# Editing an antibody Fv against a LysR family transcriptional regulator

The binder, an antibody Fv, covered a surface made of two short strands, the loop joining them and the flanking helices. This surface belonged to a LysR family transcriptional regulator from Gammaproteobacteria, whose sequence here may represent one domain. All structures were computed, and the binding outcomes are predictions drawn from those models, not measurements.

Target sequence: MELAQPKMVRAVAQTGSVAQAALQLHCVPSNITTRIKQLESELGTPLFIRAGRGLAISAAGEIFLDYCERILG

Starting design: VH: QVQLVESGGGVAQPGRSLRLSCAASGFTFSYYYMHWVRQAPGKGLEWVAGIGFLGSFKYYTDSVKGRFTISRDNSRSTLYLDINSLRAEDTAVYYCARMVISRRFPRIDLWGLGTLVTVSS VL: DIQVTQSPSSLSAFVGDRVTITCRASQGIYNNLNWYQQKPGRAPKLLISSTSRLQRGVPSRFTASGSGTHFTLTISSLQPEDFATYYCQQFYPPYRSAFGGGTKVDIK

Backbone model:
């Protein structure tokens, strides 16, 4: 697991938006989308739920970030 | 019967603390984001705080940051608001609100009846 | 945070009148806006979700539209039970929110 993947999940969770997370992380939105979808495939569960035109972190997403914080600091 | 019941309000002096509770019944509590919304006497609704499914993602309106803590205990189907350093402007009815996280129609679809907090010197 | 401004703050109208309430957001929120009705001493009640979706049990005289930063709620023929205070609410992102200041609709 690369350090960039937990940061991407956190930025999307904090902003509710891939576009806003991309601005925060100085990357293109498609990079975040691709990496998060790849991570969700590896974990076998969605980390986000769509809510209108925004995103809300799922229960699995909360568990993932809590786990990453315990391991990566 | 699907309901939210707030408690813990009352009269308090400035600088004191209170804990508000909201007991949920009739639905699976952990499936919903939850909010606190307050209304000062004769005034409009003000969103205060929100919390994610498991309680690790919490958000606050700017005026209460650092003084208020939202939390939830999913095993007890209970939402909390800890209000520290009470001020006169915190005088309000506090509503517990259930939010549906849905692709098409995210919304607050259930409200409690509210609990009144009065801060007086 | 994204603020919403509601106008008018109050209005007086006769039964049967058409009334329109406006909500403006400080930046684009797509269709992430809900409308609530509140009567004195009671909790708010959801009327319309996601700009224009009428909730079950809400009379068809309530309609709403808008997008981006400009939203309206219209009551086509005001009834006695419609005298209340109406609030818009933005929820972008969904775990944050802001309410408009409210519009009190009084009987003339």
């Amino acid at each position: 697991m690369e350090l960039a993947q937990p940061k991407m999940v956190r930025a999307v969770a904090q902003t509710g938006s891939v576009a806003q997370a991309a601005l925060q992380l100085h990357c293109v939105p498609s990079n975040i989308t691709t990496r998060i979808k790849q991570l969700e495939s590896e974990l076998g569960t969605p980390l986000f739920i769509r809510a209108g035109r925004g995103l809300a972190i799922s229960a699995a997403g909360e568990i993932f970030l809590d786990y990453c914080e315990r391991i990566l600091g | 019967q699907v309901q939210l019941v707030e408690s813990g309000g009352g009269v308090a002096q400035p600088g004191r603390s209170l804990r508000l509770s909201c007991a949920a019944s009739g639905f699976t509590f952990s499936y919903y984001y939850m909010h606190w919304v307050r209304q000062a006497p004769g005034k409009g609704l003000e969103w205060v705080a929100g919390i994610g499914f498991l309680g690790s993602f919490k958000y606050y309106t700017d005026s209460v940051k650092g003084r208020f803590t939202i939390s939830r205990d999913n095993s007890r189907s209970t939402l909390y608001l800890d209000i520290n350093s009470l001020r006169a402007e915190d005088t309000a009815v506090y509503y517990c609100a259930r939010m549906v996280i849905s692709r098409r129609f995210p919304r607050i679809d259930l409200w409690g009846l509210g609990t009144l907090v009065t801060v007086s010197s | 945070d994204i603020q919403v401004t509601q106008s008018p703050s109050s209005l007086s109208a006769f039964v049967g009148d058409r009334v329109t309430i406006t909500c403006r957001a400080s930046q684009g929120i797509y269709n992430n806006l809900n409308w609530y009705q509140q009567k004195p001493g009671r909790a708010p009640k959801l009327l319309i979700s996601s700009t224009s979706r009428l909730q079950r049990g809400v009379p068809s005289r309530f309609t709403a539209s808008g997008s981006g930063t400009h939203f309206t709620l219209t009551i086509s023929s005001l009834q006695p039970e419609d005298f209340a205070t109406y609030y818009c609410q933005q929820f972008y992102p969904p775990y944050r929110s802001a309410f408009g200041g409210g519009t009190k609709v009084d009987i003339k």

Residues are numbered sequentially along each chain, and binder residues are labelled heavy or light. Each trial was made from the running best and compared with it.

## 1. Heavy F53R and F57N

Predicted affinity after heavy F53R and F57N was greatly reduced, and no reliable complex emerged. In CDR-H2, heavy F53 had rested against target I49, S58 and A59, and heavy F57 against target A13, I57, E62 and L65. Polar replacements probably suited these largely nonpolar patches poorly.

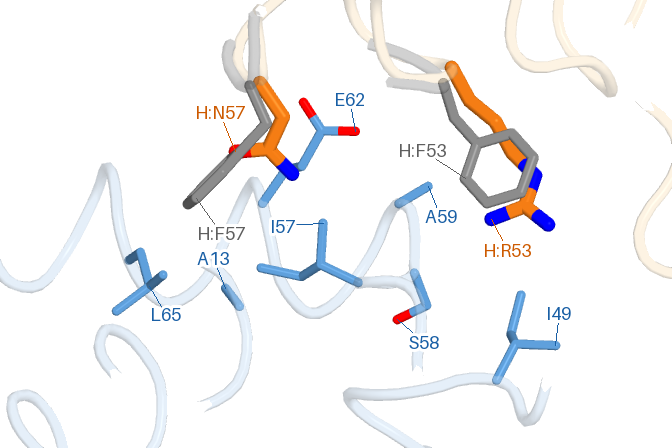
Heavy F53R and F57N overlaid on the earlier pose near target I49, I57 and L65, with old side chains gray, new ones orange and target residues blue. Each close-up shows one of several predicted models, with close polar atoms joined by dashes; the text follows the consensus of the predictions, so the two can differ.

## 2. Light N32D

The light N32D variant was expected to bind about as well as the running best and was not kept. The CDR-L1 asparagine had grazed the target from A51 to G54. The aspartate only brushed target G52 and R53, forming no salt bridge with the arginine.

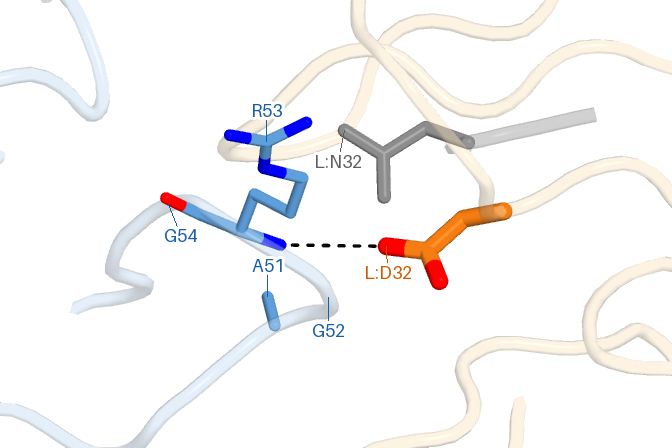
Light N32D beside target A51, G52, R53 and G54.

## 3. Heavy Y33R and L54I

With heavy Y33R and L54I, modelled binding dropped, and the binder could not be placed with confidence. Heavy Y33 had contacted target A56 and hydrogen-bonded to the target I57 backbone, while heavy L54 lay against target A59, E62 and I63. Either the lost ring or isoleucine's different branching could have spoiled the fit.

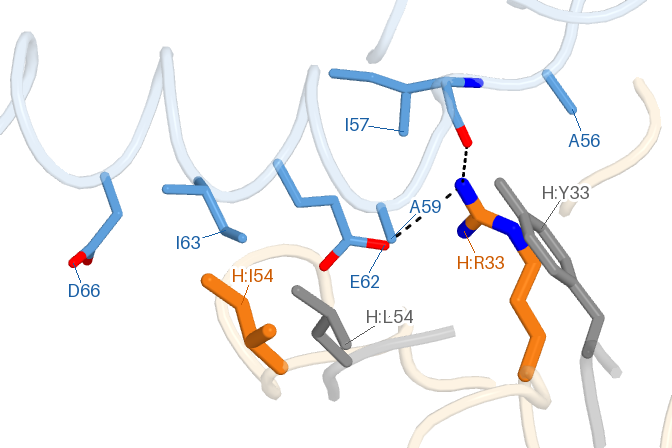
Heavy Y33R and L54I near target A56, I57, A59, E62 and I63.

## 4. Heavy R103D and P106L, light P94S

In this binder, heavy R103D and P106L with light P94S sharply reduced predicted binding, leaving the pose uncertain. Heavy R103 had made backbone hydrogen bonds with target R50 and G52, and both prolines had touched target A51. Removing prolines may have loosened the CDR3 loops, but the edits could not be judged separately.

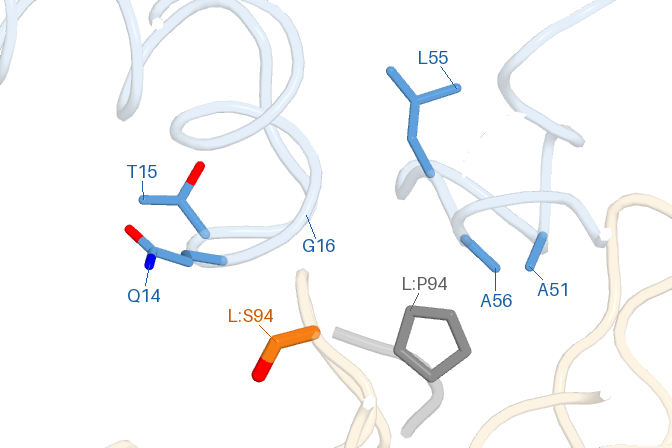
Light P94S overlaid on the earlier pose near target A51, L55 and A56.

## 5. Heavy F53Q and I101L, light P94S

For predicted binding, heavy F53Q and I101L with light P94S were strongly detrimental, and no dependable pose was found. Heavy F53 and I101 had both leaned on target I49, and light P94 on target A51. A polar glutamine and a reshaped aliphatic side chain plausibly disrupted the nonpolar cover over target I49.

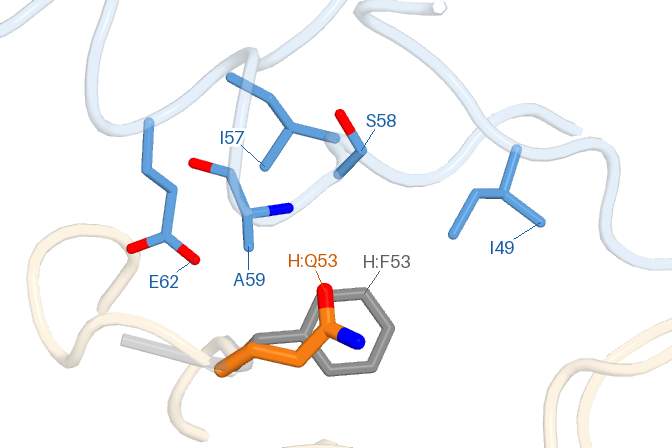
Heavy F53Q overlaid on the earlier pose near target I49, S58 and A59.

## 6. Heavy G52S and light P94S

Predicted affinity after heavy G52S and light P94S was greatly improved, and this variant became the running best. Heavy G52 had scarcely reached target E62, whereas the serine hydrogen-bonded to it. Light S94 kept the proline's contact with target A51 and added a hydrogen bond to the target L55 backbone. Heavy F57 also traded target E62 for R10, and heavy Y59 gained contact with target Q14.

Both serines apparently supplied hydrogen bonds while adding little bulk, so neither could take sole credit. The result also suggested that light P94S alone did not explain the losses in trials 4 and 5.

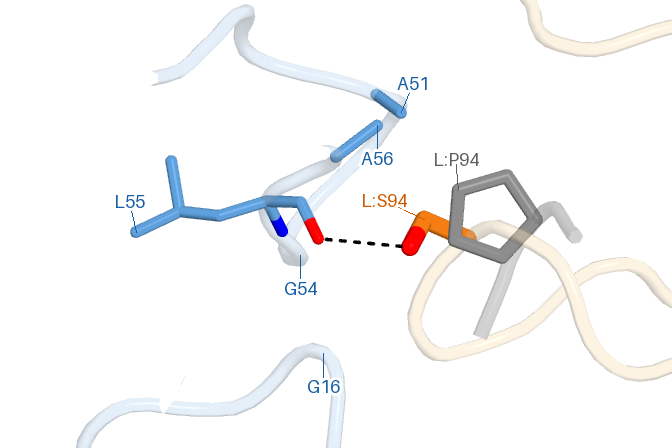
Light P94S beside target A51, G54, L55 and A56.

## 7. Heavy S52R and F105Y

The heavy S52R and F105Y variant was expected to bind far less tightly than the running best, and its placement was unresolved. Heavy S52 had hydrogen-bonded to target E62, while heavy F105 only skimmed target G52. Arginine can pair with glutamate, but it may have been too large for a site previously filled by glycine or serine.

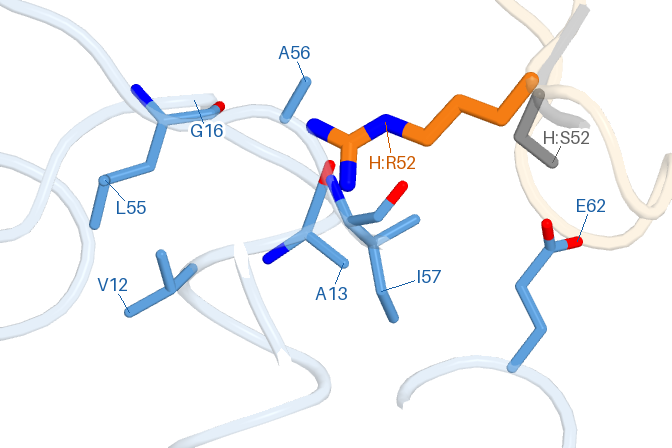
Heavy S52R overlaid on the earlier pose near target A13, I57 and E62.

## 8. Heavy Y59K and R103G, light P93A

With heavy Y59K and R103G and light P93A, modelled binding fell steeply and the pose shifted. Heavy Y59 had bonded to the target A13 backbone and lain against target Q14, but the lysine only bonded to the latter's backbone. Light A93 lost the proline's contact with target G16, and heavy G103 stayed marginal to target R50. Heavy F53, F57 and I101 also lost packing, suggesting a disturbance that spread across the interface.

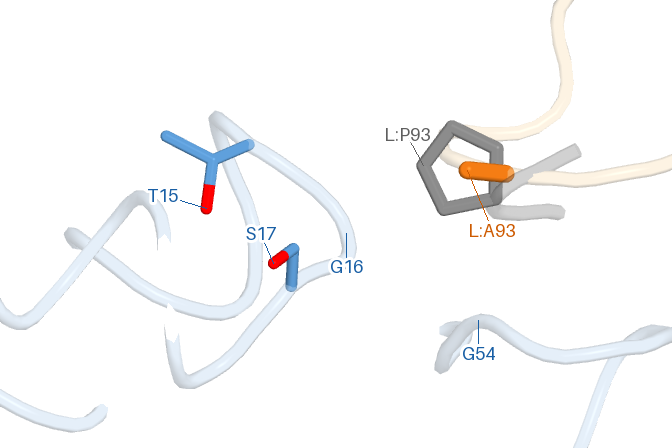
Light P93A near target T15, G16, S17 and G54.

## 9. Light Y95D

In this binder, light Y95D greatly reduced predicted binding and gave no trustworthy complex. The CDR-L3 tyrosine had covered target T15 and G16 and hydrogen-bonded to the target backbone from Q14 to G16. The short aspartate probably could not replace those contacts at the helix end, and this design apparently depended on them.

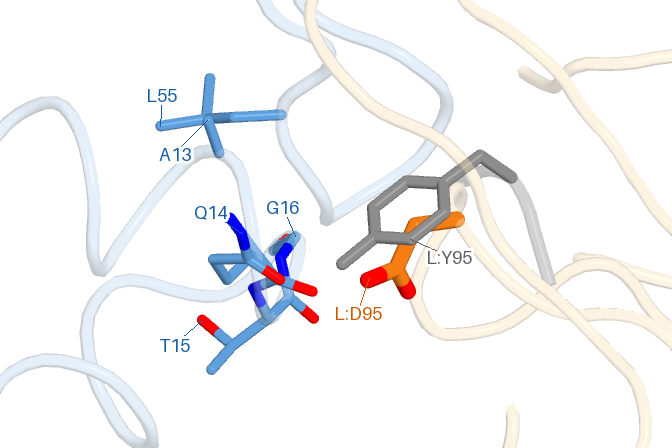
Light Y95D overlaid on the earlier pose near target Q14, T15 and G16.

## 10. Heavy S56H

For predicted binding, heavy S56H was strongly detrimental, with no well-defined pose. Heavy S56 had held target E62 through both backbone and side-chain hydrogen bonds. The larger histidine ring probably could not reproduce the hydroxyl's close approach to that carboxylate.

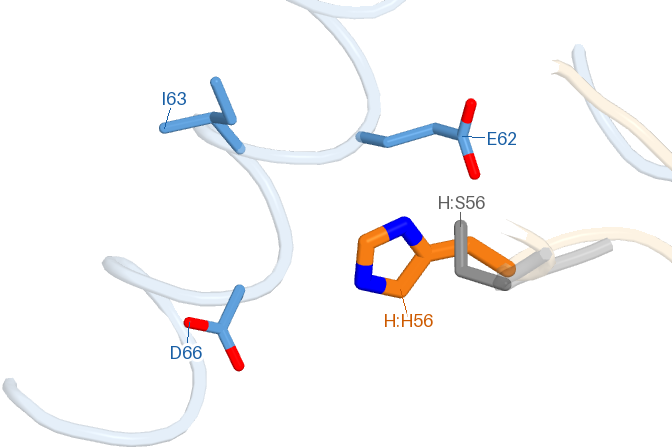
Heavy S56H overlaid on the earlier pose near target E62, I63 and D66.

## 11. Light Y30D

Predicted affinity after light Y30D was improved, and the edit was carried forward. The tyrosine had simply lain against target R53, while the aspartate kept that contact and added a salt bridge. Light P93 also gained contact with target S17. Pairing the loop arginine with an opposite charge was the likely benefit.

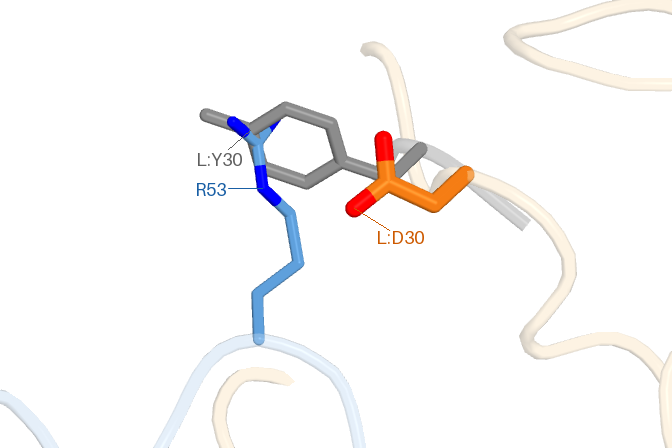
Light Y30D beside target R53.

## 12. Heavy L54F and Y59S

The heavy L54F and Y59S variant was expected to bind much less tightly than the running best, and the model settled on no clear pose. Phenylalanine may have crowded the leucine's place against target A59, E62 and I63. Serine was probably too short to reach target A13 and Q14 as the tyrosine had.

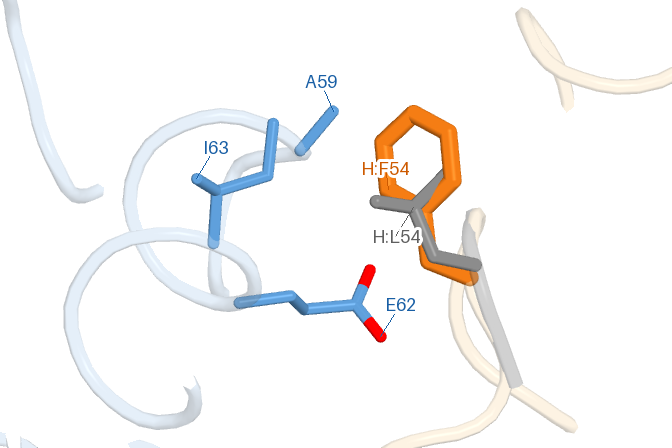
Heavy L54F overlaid on the earlier pose near target A59, E62 and I63.

## 13. Heavy F53E and R104E, light D30F

With heavy F53E and R104E and light D30F, modelled binding dropped sharply and the pose became unreliable. Heavy E53 replaced a ring that had covered target I49 and I57 with a charge, and light F30 could not form the salt bridge to target R53. These changes probably outweighed any relief from removing heavy R104's positive charge beside target R50.

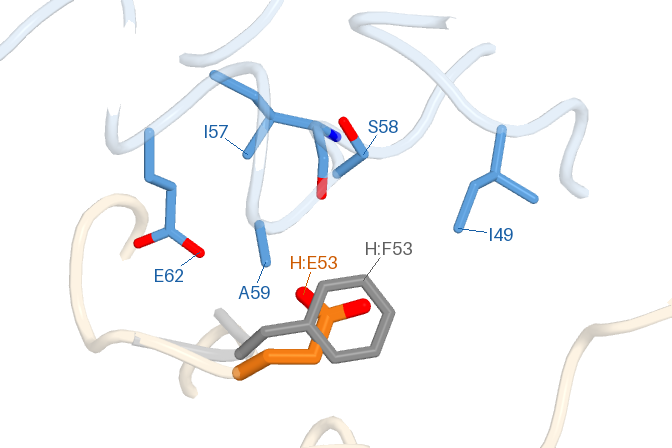
Heavy F53E overlaid on the earlier pose near target I49, I57 and E62.

## 14. Heavy R104D, light N32D and Y95D

In this binder, heavy R104D with light N32D and Y95D boosted predicted binding, and all three were kept. Heavy D104 retained the backbone hydrogen bond to target G52 without placing a like charge near target R50. Light D32 kept its contact with target G52 and added a hydrogen bond to the target R53 backbone. Light D95 gave up the tyrosine's hydrogen bonds and only grazed target T15.

In earlier designs, light N32D alone had been neutral and light Y95D alone very costly. A better charge match to the target's arginines may have compensated here, although no single edit could be credited.

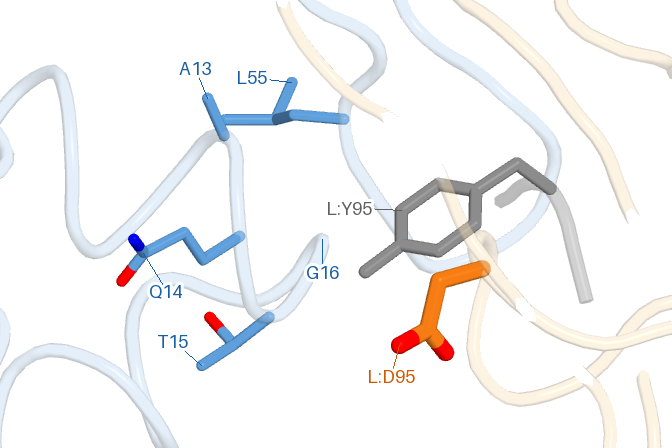
Light Y95D near target Q14, T15 and G16.

## 15. Heavy Y33E and Y59K, light Y92F

For predicted binding, heavy Y33E and Y59K with light Y92F were highly detrimental, and no credible complex resulted. The heavy tyrosines had combined ring packing with hydrogen bonds to the backbones of target I57 and A13, a dual role that charged side chains probably filled poorly. Light Y92 had rested on target R53, and the effect of losing its hydroxyl was not isolated.

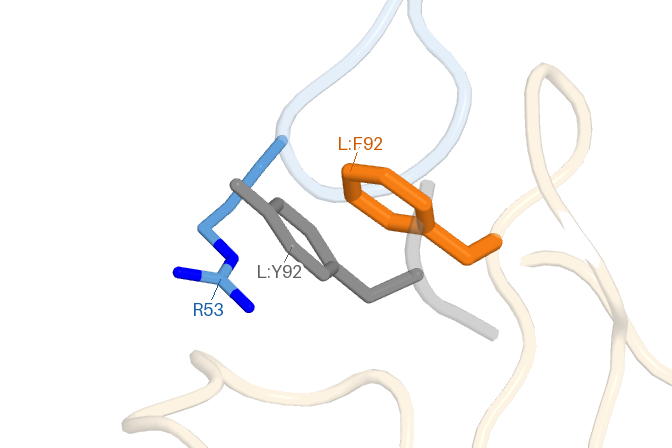
Light Y92F overlaid on the earlier pose beside target R53.

## 16. Heavy F105D

Predicted affinity after heavy F105D was improved, giving a new running best. The phenylalanine had only brushed target G52, and the aspartate made no stable target contact, so direct contacts did not explain the gain. Heavy P106 newly met target G52, and light I29 and D32 settled against target R53. Loop adjustment or longer-range attraction to the target's arginines may have contributed.

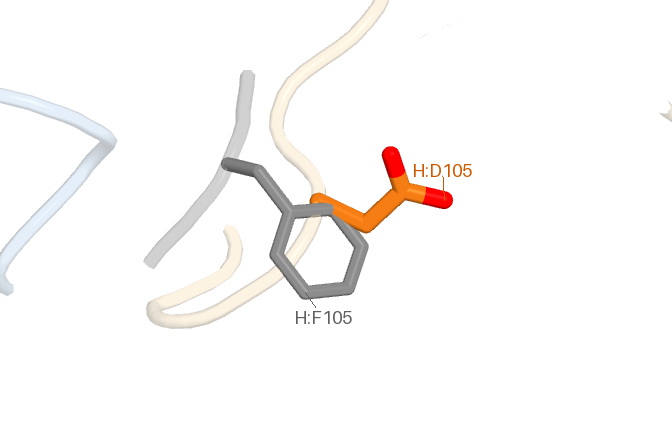
Heavy F105D, with no target residue close enough to be drawn.

## 17. Heavy I101F

The heavy I101F variant was expected to bind far less tightly than the running best. The isoleucine had fitted against target I49, A51 and A56, whereas the ring left target A51 and reached target I57 and S58. Heavy Y33 lost its packing against target A56, and heavy F53 against target I49 and I57. The larger side chain apparently displaced its neighbours.

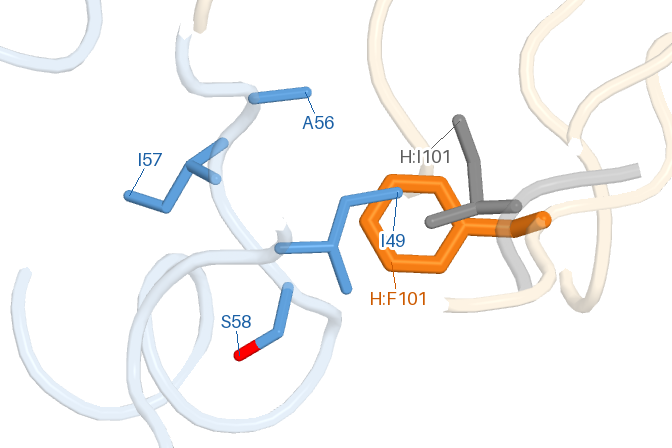
Heavy I101F near target I49, A56, I57 and S58, with the old binder overlaid on the new pose.

## The final design and what the target favored

The overall best came from trial 16. It carried heavy G52S, R104D and F105D and light Y30D, N32D, P94S and Y95D. It was predicted to bind far better than the starting design, with a confidently modelled interface.

Final design: VH: QVQLVESGGGVAQPGRSLRLSCAASGFTFSYYYMHWVRQAPGKGLEWVAGISFLGSFKYYTDSVKGRFTISRDNSRSTLYLDINSLRAEDTAVYYCARMVISRDDPRIDLWGLGTLVTVSS VL: DIQVTQSPSSLSAFVGDRVTITCRASQGIDNDLNWYQQKPGRAPKLLISSTSRLQRGVPSRFTASGSGTHFTLTISSLQPEDFATYYCQQFYPSDRSAFGGGTKVDIK

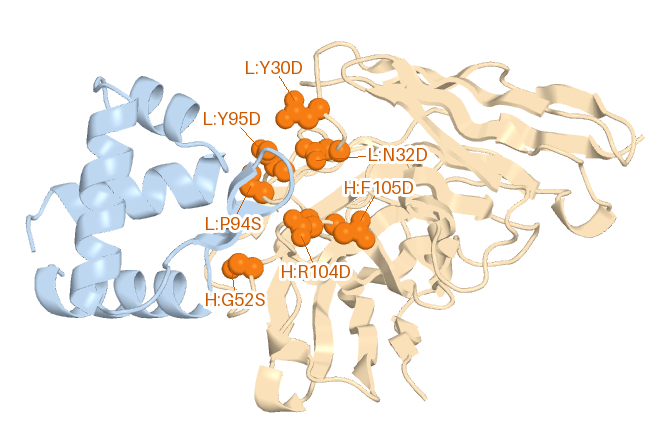
The whole final complex, with the target pale blue, the binder pale orange and side chains that differ from the start shown as orange spheres.

The predictions favored closely fitted nonpolar side chains over the target's strands and adjoining helices. Heavy F53, L54, F57 and I101 covered target I49, A56, I57, A59, I63 and L65, while heavy Y33 and Y59 added both packing and hydrogen bonds to the target backbone. At target E62, the models favored small hydroxyl side chains at heavy 52 and 56, supported by the CDR-H2 backbone.

Around target R50 and R53, the predictions favored acidic residues in CDR-H3 and CDR-L1, though their contacts depended on context. In the final model, light D32 rather than D30 formed the salt bridge to target R53. Light Y92 and S94 bonded to the target T15 backbone, and light P93 lay along the target's strands.

The predictions argued against extra bulk at heavy 56 or 101 and against light Y95D without accompanying changes. Combined edits also cautioned, less conclusively, against arginine at heavy 52, reshaping heavy L54, or replacing the aromatic rings at heavy 33, 53, 57 and 59 with polar or charged side chains.